# Mutating a minibinder against an AraC/XylS-type domain

The target was an HTH araC/xylS-type domain-containing protein from Bacteroidota, possibly just one domain of it. The site was a mostly helical surface with adjoining loops, mixing charged, polar and hydrophobic side chains.

Target sequence: MAKQRFYHLDVPIEKTKLYDIPALEKAKQIIEKDPSEHFFISTLAEKVGLNEFKLKVGFRELFRTSPYQYLVQLRLQQAKSLLEDTDLTINEIADSVGFKSYNGFSTTFKKVYKISPTHYRKMA

Starting binder, 63 residues: SSGPIIRQLSALAAELRRQAREATDREEKRRLLAQLAYVLWKIGVLRERDRQEREHHGLPPPQ

Here is the predicted structure of the unmutated complex.
């Protein structure tokens, strides 16, 4: 059982204690509740009862990303849904999912999806 | 299948879209659009999960 779970993950959980996993899951859920809101890593760590080191390292070990990278990923996924299903402007979409500027949104979206938000909408 | 849940979420999305169009406060409108974005994303997740289940089991698409 434990050995099978170890190989299922492919990477050992060395720095994350088993008793910290529920706090890491809670941190992920807090981010998921409203990705349009900004968070400070210190505030997130406090809310889940971890120090910043445990949060940063544990989040990466458990979820293979950082808390900030995860936030950005969710924002882009939600922006993609708005691009597909609404006639909102690109600026309105960027603002609603939590980007501070069109340029920041467009650059980040293109980096991840390889085409601009405008181009993506034309193809959708 | 997620069909009934998707229908409920689609109705919520339509209501959120209506409320966002009528909102006059910028921050209220932003929050309503953020909620809409979440709901539409969730619908997409459920549709993709159902598609994967059909491919695995060879079942026809839900009506």
């Amino acid at each position: 059982m434990a050995k099978q779970r170890f190989y299922h993950l492919d990477v050992p959980i060395e720095k994350t204690k088993l008793y910290d996993i529920p706090a890491l899951e809670k941190a992920k859920q807090i981010i998921e509740k409203d990705p349009s809101e900004h968070f400070f890593i210190s505030t997130l760590a406090e809310k889940v009862g971890l120090n910043e080191f445990k949060l940063k390292v544990g989040f990466r070990e458990l979820f293979r990303t950082s808390p900030y990278q995860y936030l950005v990923q969710l924002r882009l996924q939600q922006a993609k849904s708005l691009l597909e299903d609404t006639d909102l402007t690109i600026n309105e979409i960027a603002d609603s999912v939590g980007f501070k500027s069109y340029n920041g949104f467009s650059t980040t979206f293109k980096k991840v999806y390889k085409i601009s938000p405008t181009h993506y909408r034309k193809m959708a | 299948s997620s069909g009934p849940i998707i229908r409920q979420l689609s109705a919520l999305a339509a209501e959120l879209r209506r409320q966002a169009r009528e909102a006059t406060d910028r921050e209220e409108k932003r929050r309503l659009l953020a909620q809409l974005a979440y709901v539409l994303w969730k619908i997409g997740v459920l549709r993709e999960r159902d598609r994967q289940e059909r491919e695995h089991h060879g079942l026809p698409p839900p009506q």

All structures and binding effects here were computed, not measured. Every mutation was made in the binder, and each design was compared with the baseline, meaning the best design up to that point.

## Arginine 30 to lysine, tryptophan 41 to asparagine

This variant was predicted to bind worse than the starting binder. The mutations, both in helix 2, kept one positive charge and replaced a large aromatic ring with a small amide. Neither sequence docked convincingly, so contacts could not explain the difference.

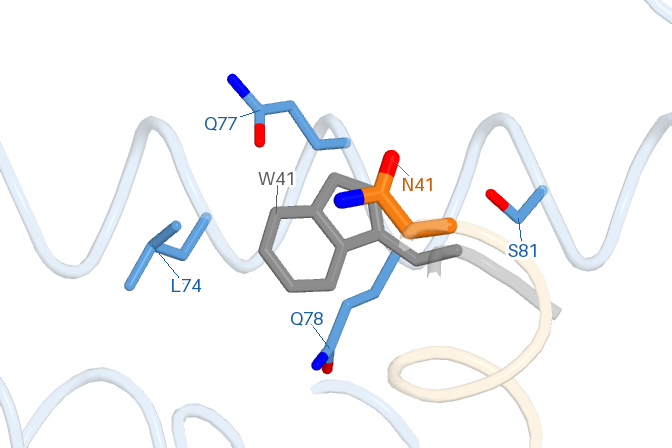
Tryptophan 41 to asparagine, with the old side chain gray, the new one orange, and target Leu74, Gln77, Gln78 and Ser81 blue. Each close-up shows one of several predicted models, with close polar atoms joined by dashes; only those that persist from model to model count as bonds in the text.

## Leucine 33 to alanine, tryptophan 41 to histidine

Predicted binding after these two mutations was reduced. Both removed hydrophobic surface from helix 2, which may have mattered, but the binder's placement remained uncertain.

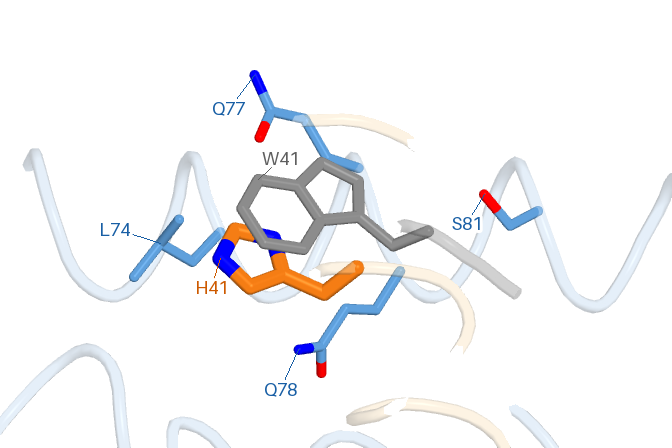
Tryptophan 41 to histidine, with target Leu74, Gln77, Gln78 and Ser81.

## Tryptophan 41 to glycine

The modelled effect of glycine here was detrimental. There was still no reliable pose, but all three replacements of Trp41 had been smaller, suggesting that its bulk was useful. Glycine also tends to destabilize helices.

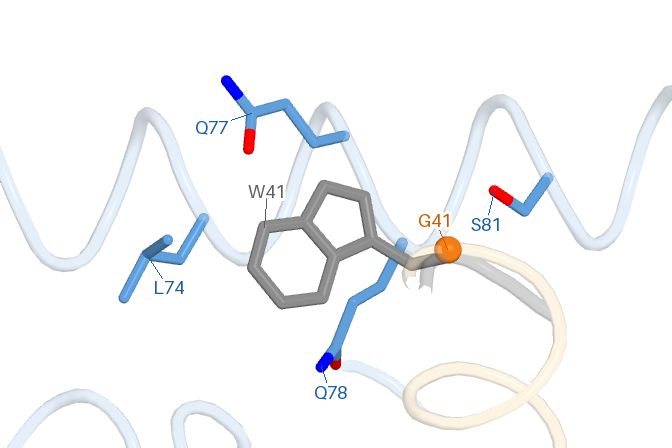
Tryptophan 41 to glycine, with target Leu74, Gln77, Gln78 and Ser81.

## Arginine 17 to phenylalanine, arginine 21 to alanine

This pair came out as affinity-reducing in the prediction. It took two positive charges off helix 1, though without a trustworthy complex the cause stayed unclear.

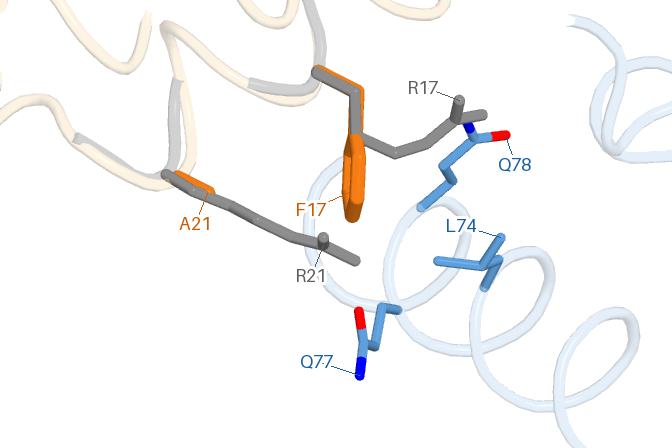
Arginine 17 to phenylalanine and arginine 21 to alanine, with target Leu74, Gln77 and Gln78 and the old binder overlaid on the new pose.

## Leucine 36 to aspartate

The aspartate variant was expected to bind worse. Aspartate is charged and a poorer helix former than leucine, but no dependable pose showed whether either mattered. The starting sequence remained the baseline.

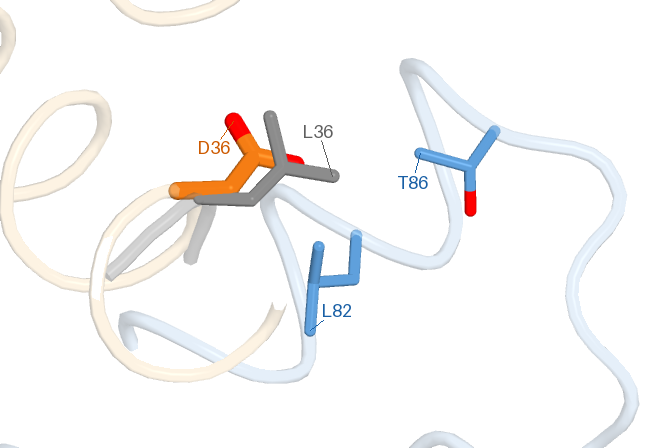
Leucine 36 to aspartate, with target Leu82 and Thr86.

## Lysine 29 to arginine, alanine 34 to serine

Computed binding after this pair improved, making it the new baseline. A confident pose appeared, with Arg29 forming a salt bridge to target Glu92 and Ser34 hydrogen bonding to the backbone of target Ser96. Arginine's broad charged group suits a carboxylate, and serine offers a hydroxyl that alanine lacks. Either mutation, or both, could have been responsible.

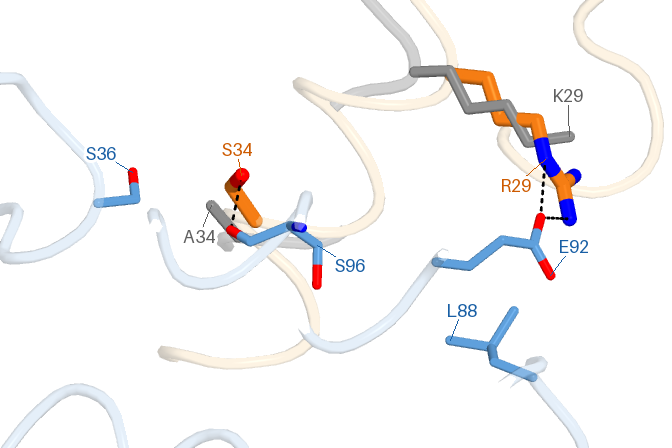
Lysine 29 to arginine and alanine 34 to serine, with target Ser36, Leu88, Glu92 and Ser96.

## Arginine 17 to lysine

The predicted effect of lysine was favorable, and it was carried forward. Both residues hydrogen bonded from helix 1 to the backbone of target Asp85, so the contacts did not account for the gain.

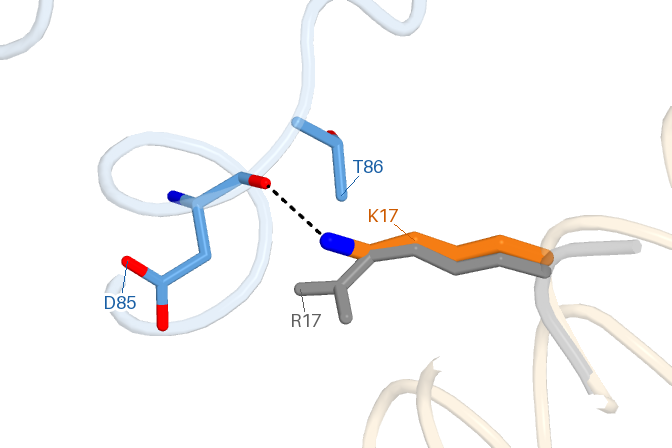
Arginine 17 to lysine, with target Asp85 and Thr86.

## Arginine 21 to alanine, leucine 33 to isoleucine, histidine 56 to alanine

This trio was modelled as affinity-enhancing, and all three mutations joined the baseline. Leu33 had rested against target Leu88, whereas Ile33 also reached target Leu82 and Ser96. Binder Tyr38 gained contact with target Glu32 as well.

Positions 21 and 56 made no lasting target contact before or after. Isoleucine's branched shape fitting the hydrophobic patch was therefore a plausible explanation, though it was never tested alone.

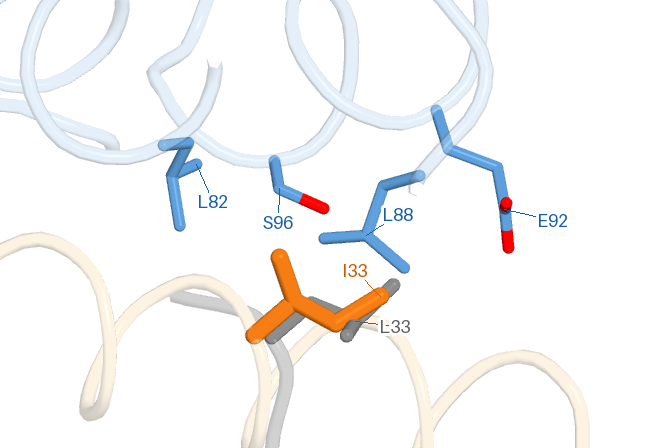
Leucine 33 to isoleucine, with target Leu82, Leu88, Glu92 and Ser96.

## Arginine 29 to isoleucine, alanine 37 to aspartate

This variant was predicted to bind far worse, and the pose became unreliable. Isoleucine could not replace Arg29's salt bridge to target Glu92. Ala37 had sat against target Gln78 and Leu82, where a carboxylate would probably be costly to bury.

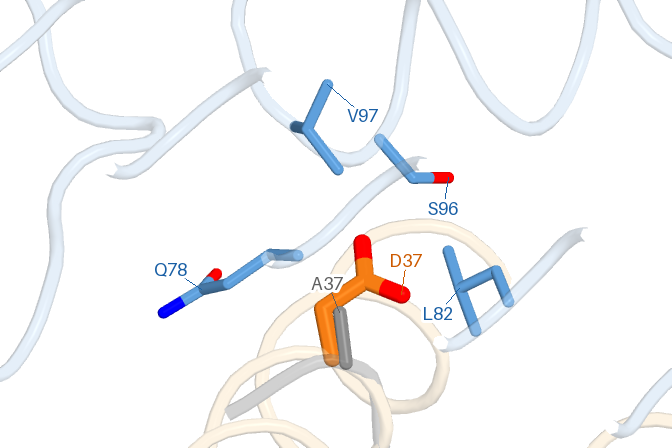
Alanine 37 to aspartate, overlaid on the earlier pose with target Gln78, Leu82, Ser96 and Val97.

## Arginine 30 to phenylalanine

Modelled binding with phenylalanine fell sharply. Arg30 had engaged target Asp95 through packing, a salt bridge and a hydrogen bond to its backbone. Phe30 lay against target Asp95 and Ser96 but made neither polar interaction, suggesting that packing alone was not enough.

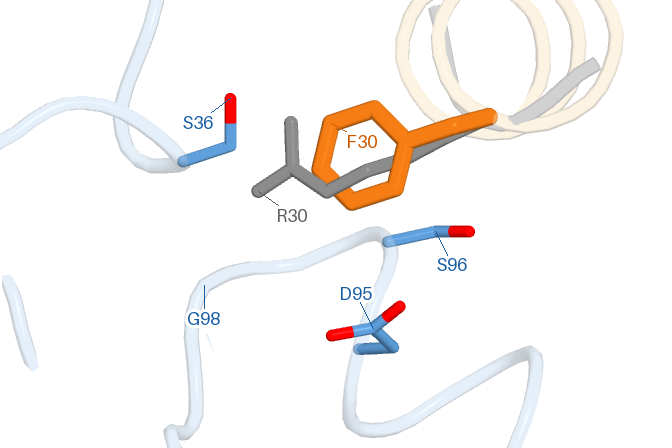
Arginine 30 to phenylalanine, with target Ser36, Asp95, Ser96 and Gly98.

## Tyrosine 38 to glutamate

The computed effect of glutamate was strongly detrimental. Tyr38 had packed against target Glu32 and Lys33, while Glu38 only grazed those two and target Gln78. Binder Trp41 also lost contact with target Glu32. Removing the ring and putting one acid near another probably both hurt.

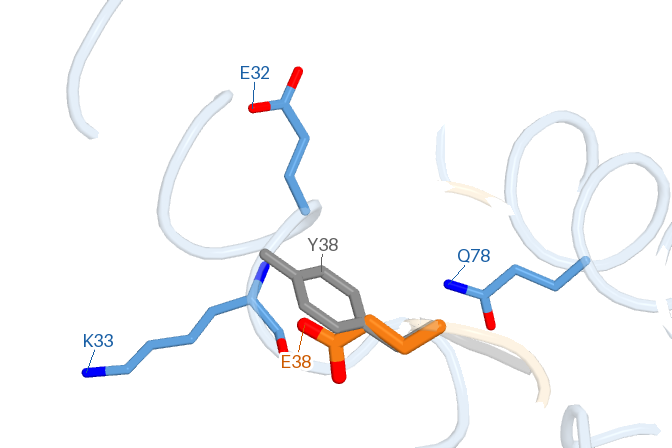
Tyrosine 38 to glutamate, with target Glu32, Lys33 and Gln78.

## Arginine 30 to serine, alanine 37 to tyrosine

This pair was predicted to be strongly affinity-reducing, and it left no credible pose. Serine could not supply Arg30's salt bridge to target Asp95. Tyrosine may also have been too large for Ala37's place against target Gln78 and Leu82.

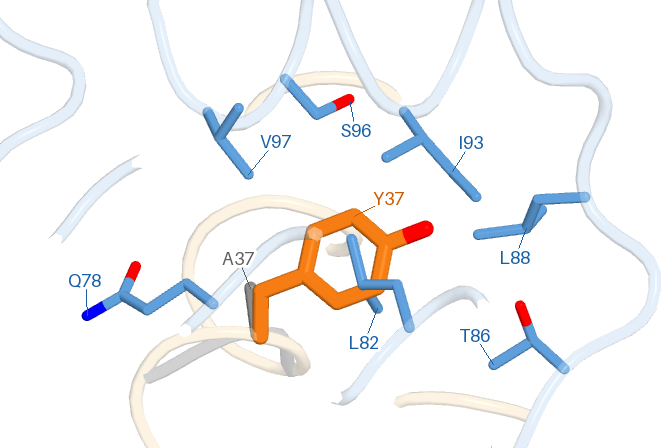
Alanine 37 to tyrosine, overlaid on the earlier pose with target Gln78, Leu82, Leu88 and Val97.

## Arginine 30 to histidine

The histidine variant was expected to bind far worse. His30 kept the hydrogen bond to the backbone of target Asp95 and packed against target Asp95 and Ser96, but the salt bridge was gone. Since histidine is mostly uncharged at neutral pH, this pointed to arginine's charge as the important feature.

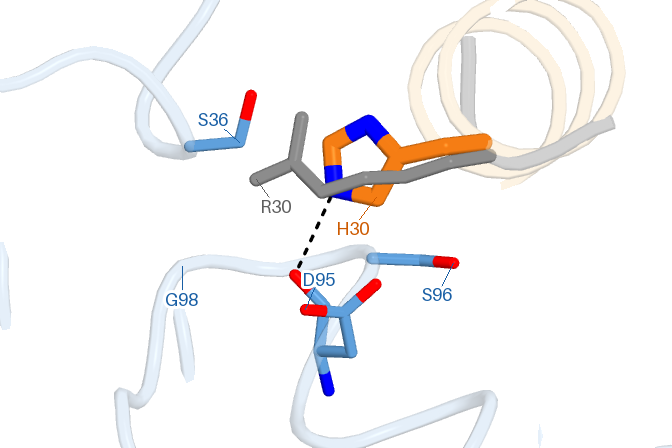
Arginine 30 to histidine, with target Ser36, Asp95, Ser96 and Gly98.

## Arginine 29 to asparagine, serine 34 to histidine, alanine 37 to phenylalanine

Predicted binding after these three mutations dropped steeply, and the binder no longer docked with confidence. The charge paired with target Glu92 disappeared, while rings replaced small residues beside target Ser96, Gln78 and Leu82. Crowding was plausible, but the three effects could not be separated.

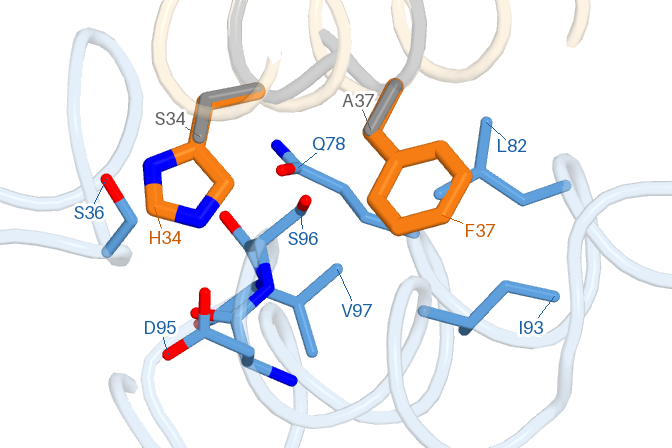
Serine 34 to histidine and alanine 37 to phenylalanine, overlaid on the earlier pose with target Ser36, Gln78, Leu82 and Ser96.

## Arginine 30 to aspartate

The modelled effect of aspartate was severely detrimental. Unlike phenylalanine or histidine, it left no well-defined pose. Reversing the charge presumably turned attraction to target Asp95 into repulsion.

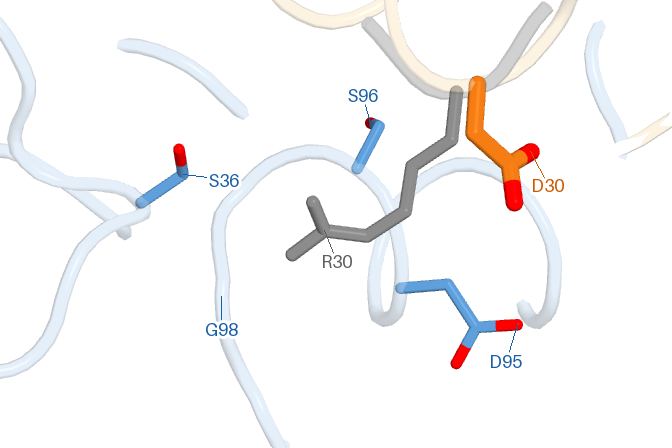
Arginine 30 to aspartate, with target Ser36, Asp95, Ser96 and Gly98.

## Leucine 36 to valine

Valine came out as affinity-reducing in the prediction. Like leucine, it packed against target Leu82, but binder Tyr38 lost its contact with target Glu32. The shorter, less helix-friendly side chain may have shifted how helix 2 sat.

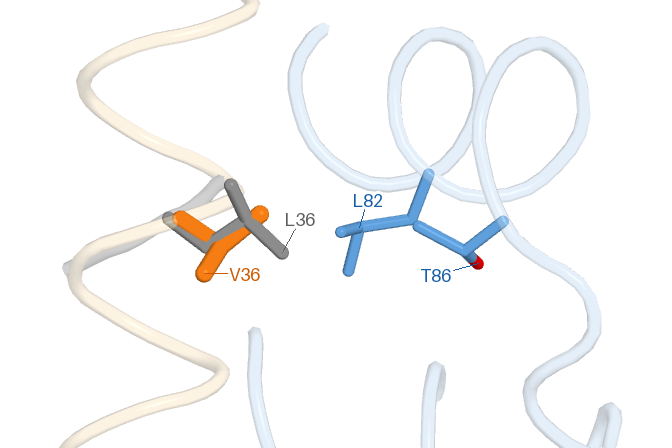
Leucine 36 to valine, with target Leu82 and Thr86.

## Arginine 29 to lysine, isoleucine 33 to leucine, serine 34 to glutamate

This variant was predicted to bind far worse, with no dependable pose. It changed the residues holding target Glu92, Leu82, Leu88 and Ser96 all at once. Leu33 had docked in earlier baselines, so suspicion fell more on Lys29 or Glu34. Glutamate, unlike serine, cannot normally donate a side-chain hydrogen bond to a backbone carbonyl.

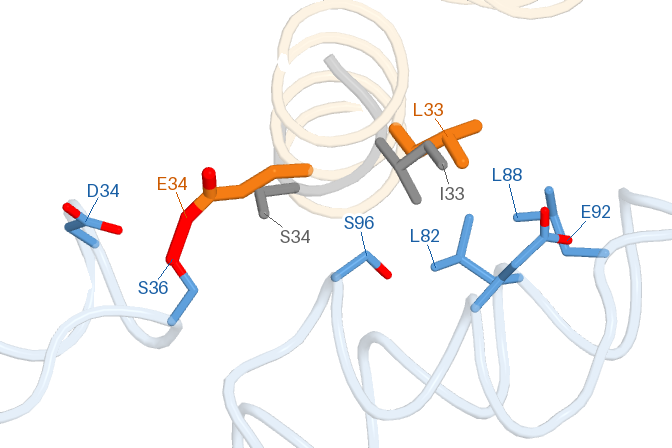
Isoleucine 33 to leucine and serine 34 to glutamate, with target Ser36, Leu82, Leu88 and Ser96.

## Serine 34 to glutamine, tyrosine 38 to phenylalanine

Computed binding after this pair was reduced. Gln34 kept the hydrogen bond to the backbone of target Ser96, added one to target Ser36, and packed against both. Phe38, however, only brushed target Glu32 and Gln78, losing tyrosine's packing on target Glu32 and Lys33. The missing hydroxyl may have outweighed glutamine's extra contacts, but neither mutation was tested alone.

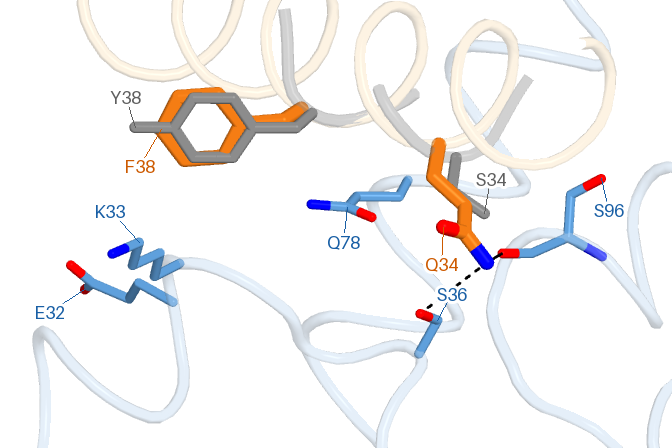
Serine 34 to glutamine and tyrosine 38 to phenylalanine, with target Glu32, Lys33, Ser36, Gln78 and Ser96.

## What this target wanted from a binder

The best design carried Lys17, Ala21, Arg29, Ile33, Ser34 and Ala56 as its changes. It had a confidently modelled interface and was predicted to bind far better than the starting binder.

Final binder: SSGPIIRQLSALAAELKRQAAEATDREERRRLISQLAYVLWKIGVLRERDRQEREAHGLPPPQ

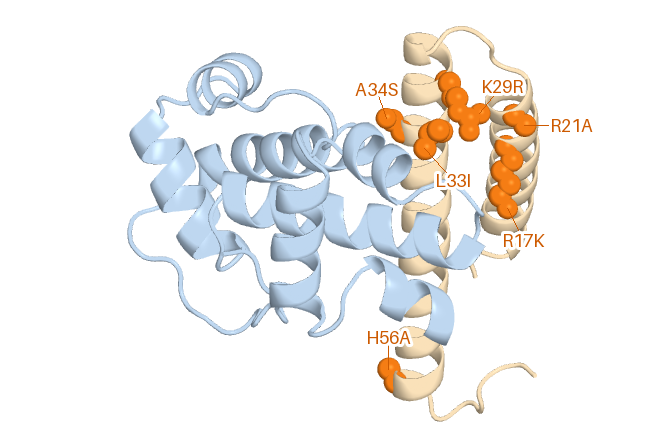
The final complex, with the target pale blue, the binder pale orange and the mutated side chains as orange spheres.

Helix 2 carried nearly the whole interface, helped by Lys17 on helix 1 reaching the backbone of target Asp85. The predictions favored arginines at binder positions 29 and 30, opposite target Glu92 and Asp95, with the clearest evidence for position 30. They also favored a hydrophobic center of Ile33, Leu36 and a small Ala37 around target Leu82, beside a hydrogen-bond donor such as Ser34 for target Ser96.

Further along, the favored design kept Tyr38 against target Glu32 and Lys33, and the unvaried Leu40 against target Ser81 and Asp85. Its large Trp41 covered target Glu32, Leu74, Gln77 and Gln78 and hydrogen bonded to Gln77.

The predictions argued against losing the charge at binder position 30, putting acids at 30, 36 or 38, and shrinking 36 or 41. Bulky or charged residues at 37 and glutamate at 34 also looked risky, although those were only seen alongside other mutations.